# Nanobody substitutions against the Halorhodospira Hpt protein

The target was the Hpt protein from Halorhodospira.

Target sequence: MSDRPVIDLEELLDNIGRDEQLADMLLERIQQDLPVRLATLRDALDRGDPEAAHQVSHPIKGALASVRAVEARECARNLDDAARTGDLATARACLPGLEQAAERLEAAIKARRARTS

Starting nanobody (VHH), numbered sequentially along the chain: QVQLVESGGGMVQPGGSLRLSCAASGFTFSNYIMAWVRRAPGKGPEWVSTIFGRGGSTYYADSVKGRFTISRDNAKNTLYLQMNSLKPEDTALYYCAREGPDEGFNLFPKFPYWGQGTQVTVSS

Folding the sequences together gives this model.
């Protein structure tokens, strides 16, 4: 079983010159914007519109990769791949896992903010 | 039309203080992330500080942490930068900037809207 953290913070910091405040700013962008984007993604999948779903999931995947959110990035990649190829059944099946990973990501961001405040 | 007008610059000695203001109009001020950017003579733009519209979280470049304080008054549509313990290397043209619309979940925001800037000169 992998012992990987919710956010690979060392990889994130290494990729941005170890600027901890920039890391916190990027994480706050995720915290504020991701819930709205997940709701938009759910709406697209509910409508059965894989192209709209891909247009939403692709930026989500990129943003999660940028902050090194390990589990959430993997979930978003799986959903985005399915949406890109029009596989609605698979994309819909991926959504609960992505939402759960996003909740764990949210919790990790809050815990970090509490430790550094 | 988005308008940003900076004021409060001037000449000060090292160790002095200044407070910059930026009057904003043409948009719903409280909805946008705002920043201060500076341009020293012969150099490109340098990010100084950012403040979120909601929640008021603030972030600073390492070169100004502990000396500069960004703030905003959403009721007055005004952004501020309190600069203390000024150094000669803080000499620059200081711009108020607004983040552009979030068109694609871009974590690295661009600031397409700038004012004309206000000059800060720190010298003996």
């Amino acid at each position: 079983m992998s012992d990987r953290p919710v956010i690979d913070l060392e990889e994130l910091l290494d990729n941005i010159g170890r600027d901890e405040q920039l890391a916190d700013m990027l994480l706050e962008r995720i915290q504020q914007d991701l819930p709205v984007r997940l709701a938009t993604l759910r709406d697209a999948l509910d409508r059965g519109d894989p192209e709209a779903a891909h247009q939403v999931s692709h930026p989500i995947k990129g943003a999660l990769a940028s902050v090194r959110a390990v589990e959430a990035r993997e979930c978003a990649r799986n959903l985005d791949d399915a949406a890109r190829t029009g596989d609605l059944a698979t994309a819909r099946a991926c959504l609960p896992g992505l939402e759960q990973a996003a909740e764990r990501l949210e919790a990790a961001i809050k815990a970090r903010r509490a430790r550094t405040s | 039309q988005v308008q940003l007008v900076e004021s409060g610059g001037g000449m000060v000695q090292p160790g002095g203080s200044l407070r910059l203001s930026c009057a904003a109009s043409g948009f719903t001020f409280s909805n946008y992330i705002m920043a201060w950017v500076r341009r020293a003579p012969g150099k490109g733009p340098e990010w100084v500080s950012t403040i979120f519209g909601r929640g008021g979280s603030t972030y600073y470049a390492d070169s100004v942490k502990g000396r500069f304080t960004i703030s905003r008054d959403n009721a007055k549509n005004t952004l501020y930068l309190q600069m203390n313990s000024l150094k000669p290397e803080d000499t620059a043209l200081y711009y108020c900037a607004r983040e552009g619309p979030d068109e694609g979940f871009n974590l690295f925001p661009k600031f397409p809207y700038w004012g004309q800037g206000t000059q800060v000169t720190v010298s003996s």

Nothing was measured at the bench, so every structure and every effect on binding described here is a computed prediction.

## The CDR2 surface

The first mutant, Y59H, replaced a tyrosine in the binder's CDR2 with the smaller ring of histidine. The starting design could not be placed reliably on the target, so Tyr59 had no assignable partners. The substitution appeared detrimental to predicted binding. The mutant's placement was uncertain too, leaving no contacts to explain the loss, and Tyr59 stayed.

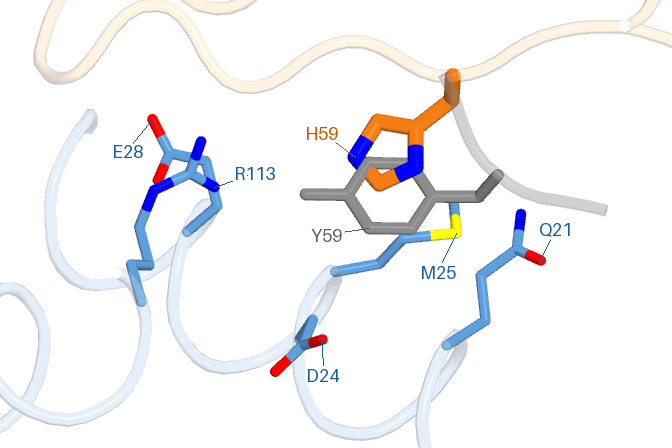
Y59H is shown with the old side chain in gray, the new one in orange, and target Gln21, Asp24, Met25, Glu28 and Arg113 in blue. Dashes in these pictures mark polar contacts in a single prediction; the text counts only contacts that most of the models share.

S57N put an amide in place of the hydroxyl of binder Ser57, whose partners were likewise unknown. When it was modeled, the complex was about as stable as with the starting design. No trustworthy binding mode emerged, and the substitution was not kept.

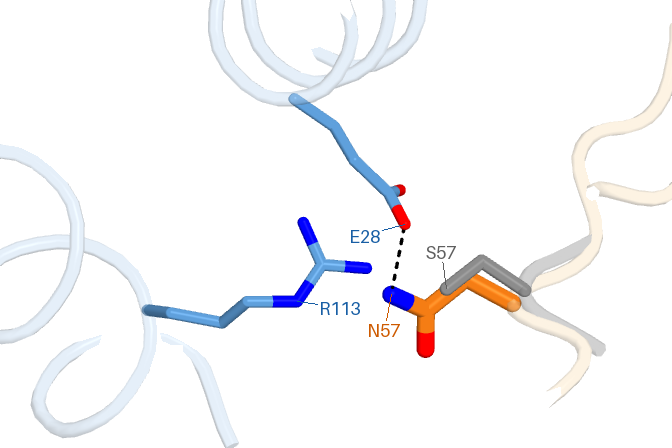
S57N is shown with target Glu28 and Arg113.

G53P exchanged a flexible CDR2 glycine, again without assignable contacts, for proline. With this substitution, the binder's engagement with the target was predicted to be enhanced. The nanobody now took up a defined position, with Pro53 just grazing target Gln32. So light a contact seemed unlikely to explain the gain. Proline restricts the backbone, and it may have held CDR2 in a shape suited to the target. G53P became the best design so far.

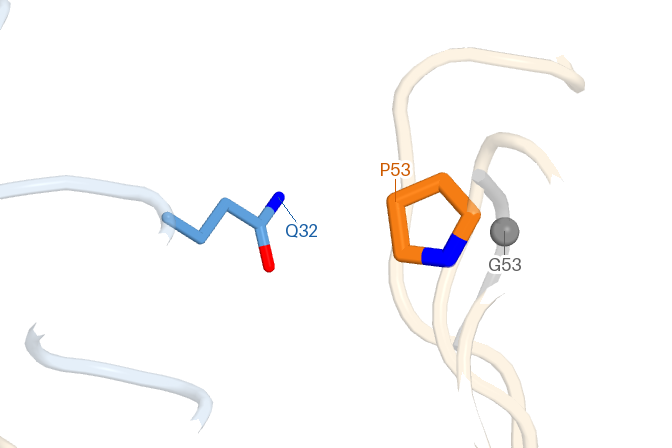
G53P is shown beside target Gln32.

On that background, Y59K replaced binder Tyr59, which now lay against target Gln21, Asp24 and Met25 and hydrogen-bonded to Glu28. The variant performed far worse in the prediction than the best design so far, and it had no dependable pose. Lysine might look attractive beside acidic residues, but a flexible chain probably could not replace a broad ring that both covered the helix surface and positioned a hydroxyl.

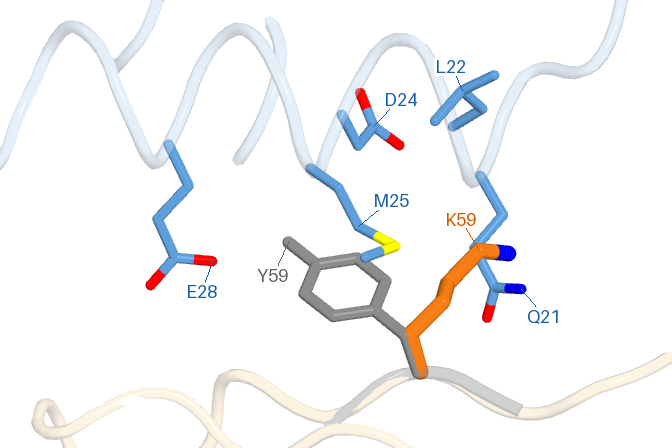
Y59K is laid onto the earlier design's pose, with target Gln21, Leu22, Asp24, Met25 and Glu28.

F52V shortened binder Phe52, whose ring rested on target Glu28 and Arg29. This appeared severely detrimental to modeled binding, and the binder's position became uncertain. Charged residues such as these have aliphatic stems on which a ring can lie, and valine was probably too short to reach them. Phe52 was retained.

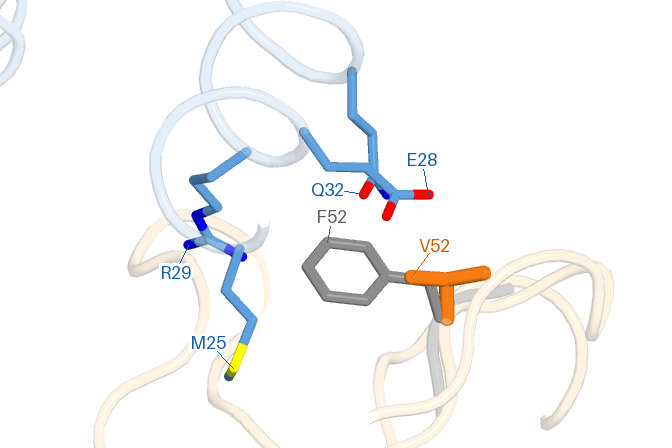
F52V is laid onto the earlier design's pose, with target Met25, Glu28, Arg29 and Gln32.

## CDR3 and the surface around target Arg37

F105V made the same exchange in CDR3, where binder Phe105 nestled among target Ile30, Asp33, Leu34, Arg37, Pro59, Ile60 and Ala63. When it was modeled, the complex was destabilized, and no reliable arrangement of the two proteins remained. Those target residues formed a largely hydrophobic pocket between helices, which valine presumably left underfilled. The substitution was dropped.

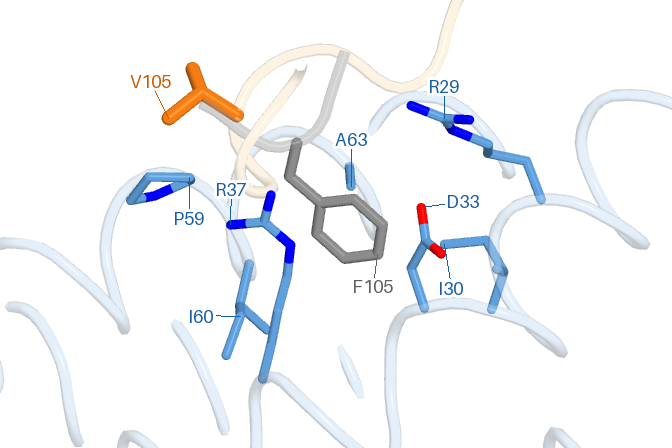
F105V is laid onto the earlier design's pose, with target residues including Ile30, Asp33, Arg37, Pro59, Ile60 and Ala63.

D102N removed the charge from binder Asp102 while keeping nearly the same shape. The aspartate had formed a salt bridge with target Arg37 and also sat close to the negative charge of target Asp33. With asparagine there, engagement was predicted to be greatly enhanced. Binder Asn102 made a backbone hydrogen bond to Arg37, its neighbor Glu103 gained one as well, and binder Leu107 came to rest on target Leu26. Relieving the repulsion from Asp33 was probably worth more than the salt bridge, and it seemed to let other parts of the loop settle. G53P+D102N became the best design so far.

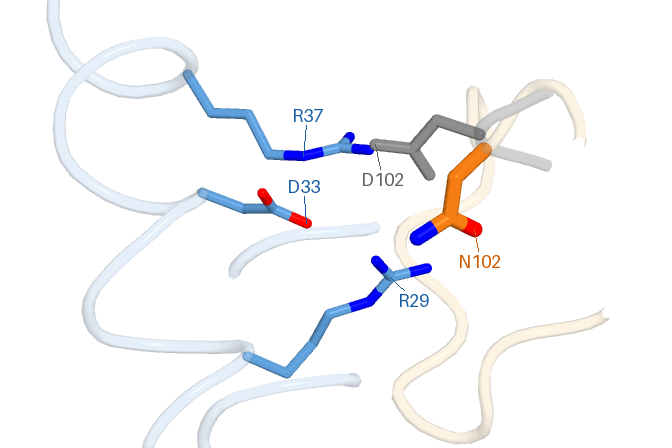
D102N is shown with target Arg29, Asp33 and Arg37.

## The helix face bearing target Glu28 and Arg29

S57P introduced proline at binder Ser57, which in this design made a backbone hydrogen bond to target Glu28 and further hydrogen bonds to Glu28 and Arg113. Against the target, the variant was computed to perform far worse than the best design so far. It could not be docked with any certainty. Proline has neither a hydroxyl nor a backbone NH, so it probably dismantled this polar network and may have distorted the chain. Asparagine, tolerated earlier on a different background, could still have donated hydrogen bonds. Ser57 stayed.

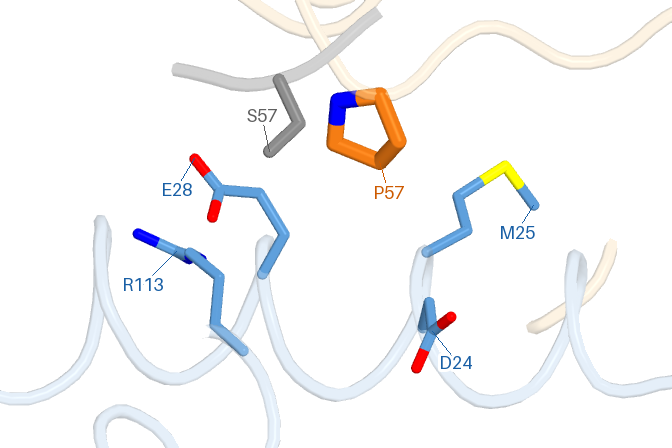
S57P is shown with target Asp24, Met25, Glu28 and Arg113.

E99Q neutralized binder Glu99, a CDR3 residue that formed a salt bridge with target Arg29. The substitution appeared strongly detrimental to predicted binding. Gln99 only brushed the arginine. Binder Asn102 picked up contact with Arg29 and a hydrogen bond to target Asp33, but binder Ser57 and Glu103 lost their backbone hydrogen bonds to the target, and Leu107 left target Leu26. The charge pair therefore seemed to help position both loops, and Glu99 was kept. The same acid-to-amide change that helped at position 102 was costly here, where there had been no evident repulsion to relieve.

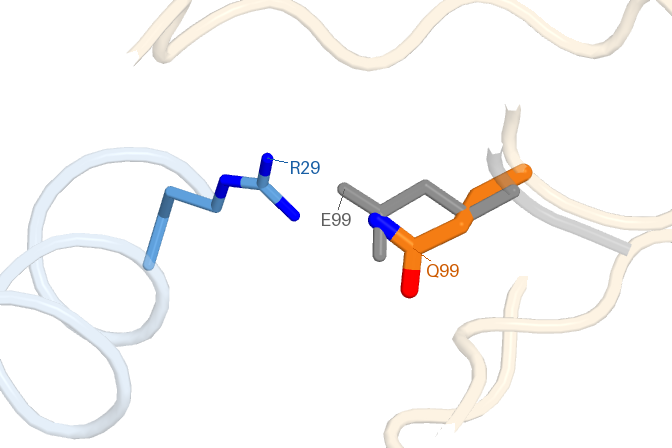
E99Q is shown beside target Arg29.

Y59K was then tried on G53P+D102N, where binder Tyr59 still covered target Gln21, Asp24 and Met25 and hydrogen-bonded to Glu28. When it was modeled, the complex was greatly destabilized and again lacked a credible pose. The improvement in CDR3 apparently could not make up for losing the ring in CDR2, so the tyrosine remained.

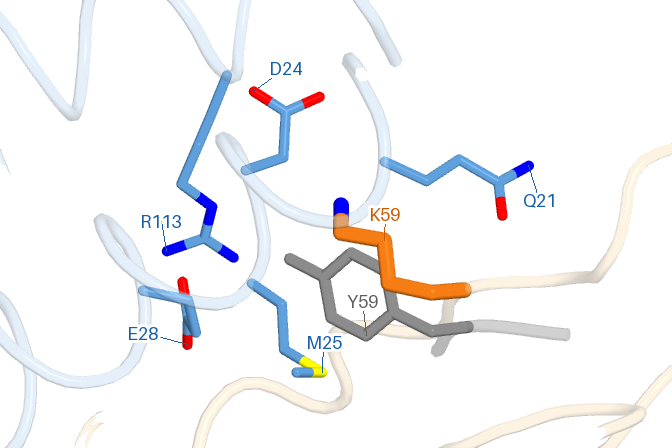
Y59K is shown with target Gln21, Asp24, Met25, Glu28 and Arg113.

## Along the CDR3 loop

N102R placed a long, positive side chain at binder Asn102, whose contact had been a backbone hydrogen bond to target Arg37. With arginine there, engagement was expected to be impaired. Arg102 kept that bond and formed a salt bridge with target Asp33, but it also approached the positive charge of target Arg29, and binder Glu103 lost its backbone bond to Arg37. This mirrored the aspartate, since either charge found both a partner and a repelling neighbor. A neutral residue probably suited this mixed patch best, and Asn102 was retained.

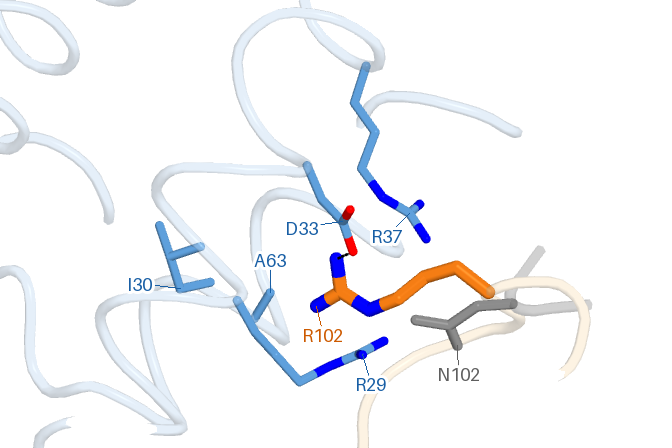
N102R is shown with target Arg29, Ile30, Asp33, Arg37 and Ala63.

F105Y added a hydroxyl to binder Phe105, which occupied the pocket lined by target Ile30, Leu34, Ile60 and their neighbors. The variant performed worse in the model than the best design so far. Tyr105 retained contact only with target Arg37 and Pro59, and the backbone bond between binder Glu103 and Arg37 was lost. The pocket probably offered the hydroxyl neither room nor a partner, displacing the ring. Phenylalanine stayed, with valine apparently too small and tyrosine too long or too polar.

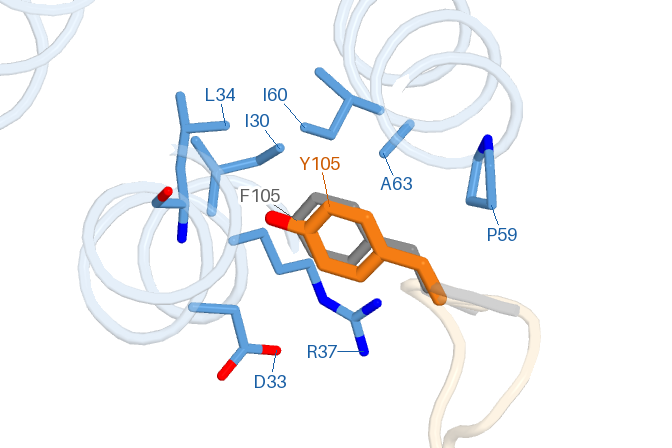
F105Y is shown with target Ile30, Asp33, Leu34, Arg37, Pro59, Ile60 and Ala63.

F108K swapped binder Phe108, which leaned on target Leu22 and Leu26, for lysine. The substitution appeared beneficial to predicted binding. Lys108 still touched Leu22 but no longer reached Leu26, and it formed no salt bridge, so the contacts did not explain the gain. Perhaps the site was exposed enough for the lysine stem to supply adequate packing while its charge faced solvent. G53P+D102N+F108K became the best design so far.

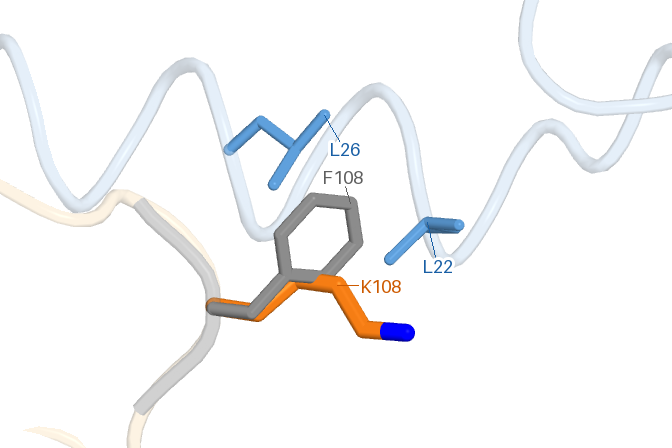
F108K is shown with target Leu22 and Leu26.

## The target helix from Gln21 to Arg29

E99D shortened binder Glu99, the salt-bridge partner of target Arg29, by one methylene while preserving its charge. When it was modeled, the complex was sharply destabilized. Asp99 still paired with Arg29, but binder Glu103 lost its backbone bond to target Arg37, and binder Lys108 and Pro109 came away from target Leu22 and Met25, respectively. The loop may have shifted to let the shorter acid reach. Taken with E99Q, this suggested that both charge and length mattered, and the glutamate was kept.

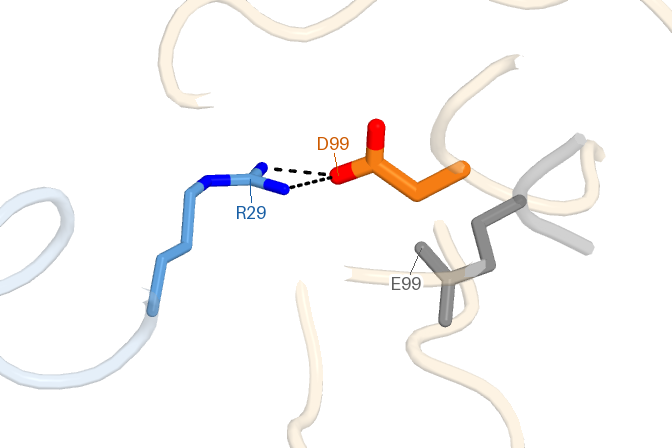
E99D is shown beside target Arg29.

Y59N put a small amide in place of binder Tyr59, which lay across target Gln21, Asp24 and Met25 and hydrogen-bonded to Glu28 and the backbone of Asp24. With this substitution, engagement was predicted to be severely impaired, and the binding mode was no longer well defined. Asparagine can form hydrogen bonds, but like histidine and lysine it probably lacked tyrosine's combination of reach and flat packing surface. It was not adopted.

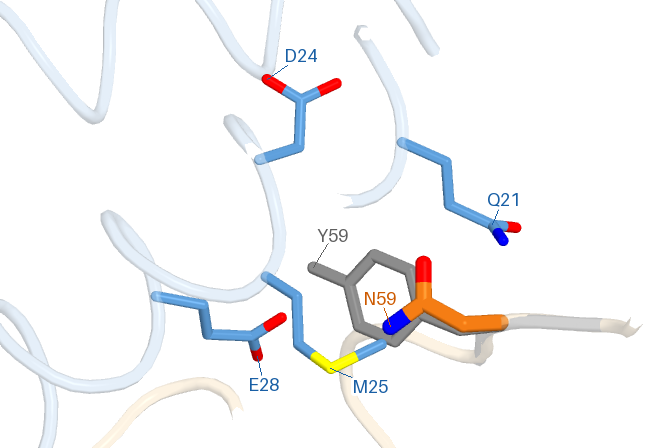
Y59N is laid onto the earlier design's pose, with target Gln21, Asp24, Met25 and Glu28.

## The whole interface

The best design overall was G53P+D102N+F108K. It was predicted to bind far better than the starting nanobody, and its interface was modeled with confidence.

Final sequence: QVQLVESGGGMVQPGGSLRLSCAASGFTFSNYIMAWVRRAPGKGPEWVSTIFPRGGSTYYADSVKGRFTISRDNAKNTLYLQMNSLKPEDTALYYCAREGPNEGFNLKPKFPYWGQGTQVTVSS

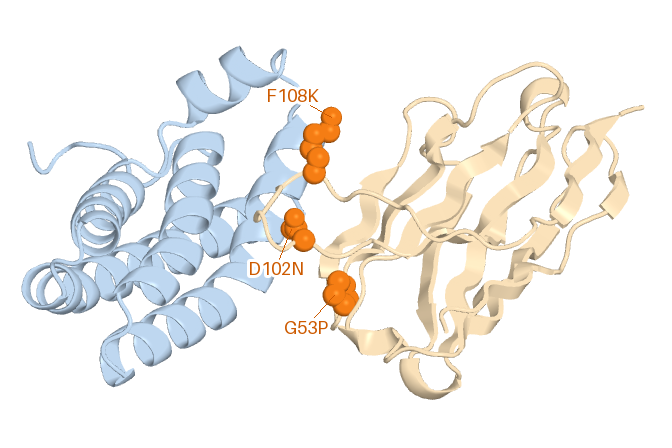
The whole final complex is shown with the target in pale blue, the binder in pale orange, and the side chains that differ from the start as orange spheres.

The binder covered a helical surface of the target, mainly with CDR2 and CDR3. Target Arg29 was a hub, paired with binder Glu99, flanked by Ile33, Phe52 and Leu107, and joined to Asn106 by a backbone hydrogen bond. Target Met25 was covered by binder Trp47, Phe52, Tyr59 and Pro109, while binder Arg54 and Tyr60 added hydrogen bonds to target Gln32 and Gln21, respectively.

In the binder's CDR2, the predictions favored a large ring at position 52, a backbone-restricting proline at 53, a small hydrogen-bonding residue such as serine at 57, and tyrosine at 59. In CDR3, they favored the charge and full reach of glutamate at 99, a neutral amide at 102, and phenylalanine at 105 to fill the hydrophobic pocket. Position 108 did not need its ring and fared better as lysine. The changes they disfavored were shrinking the rings at 52, 59 or 105, putting lysine at 59 or proline at 57, adding a hydroxyl at 105, neutralizing or shortening Glu99, and placing either charge at 102, where the target presented acidic and basic side chains together.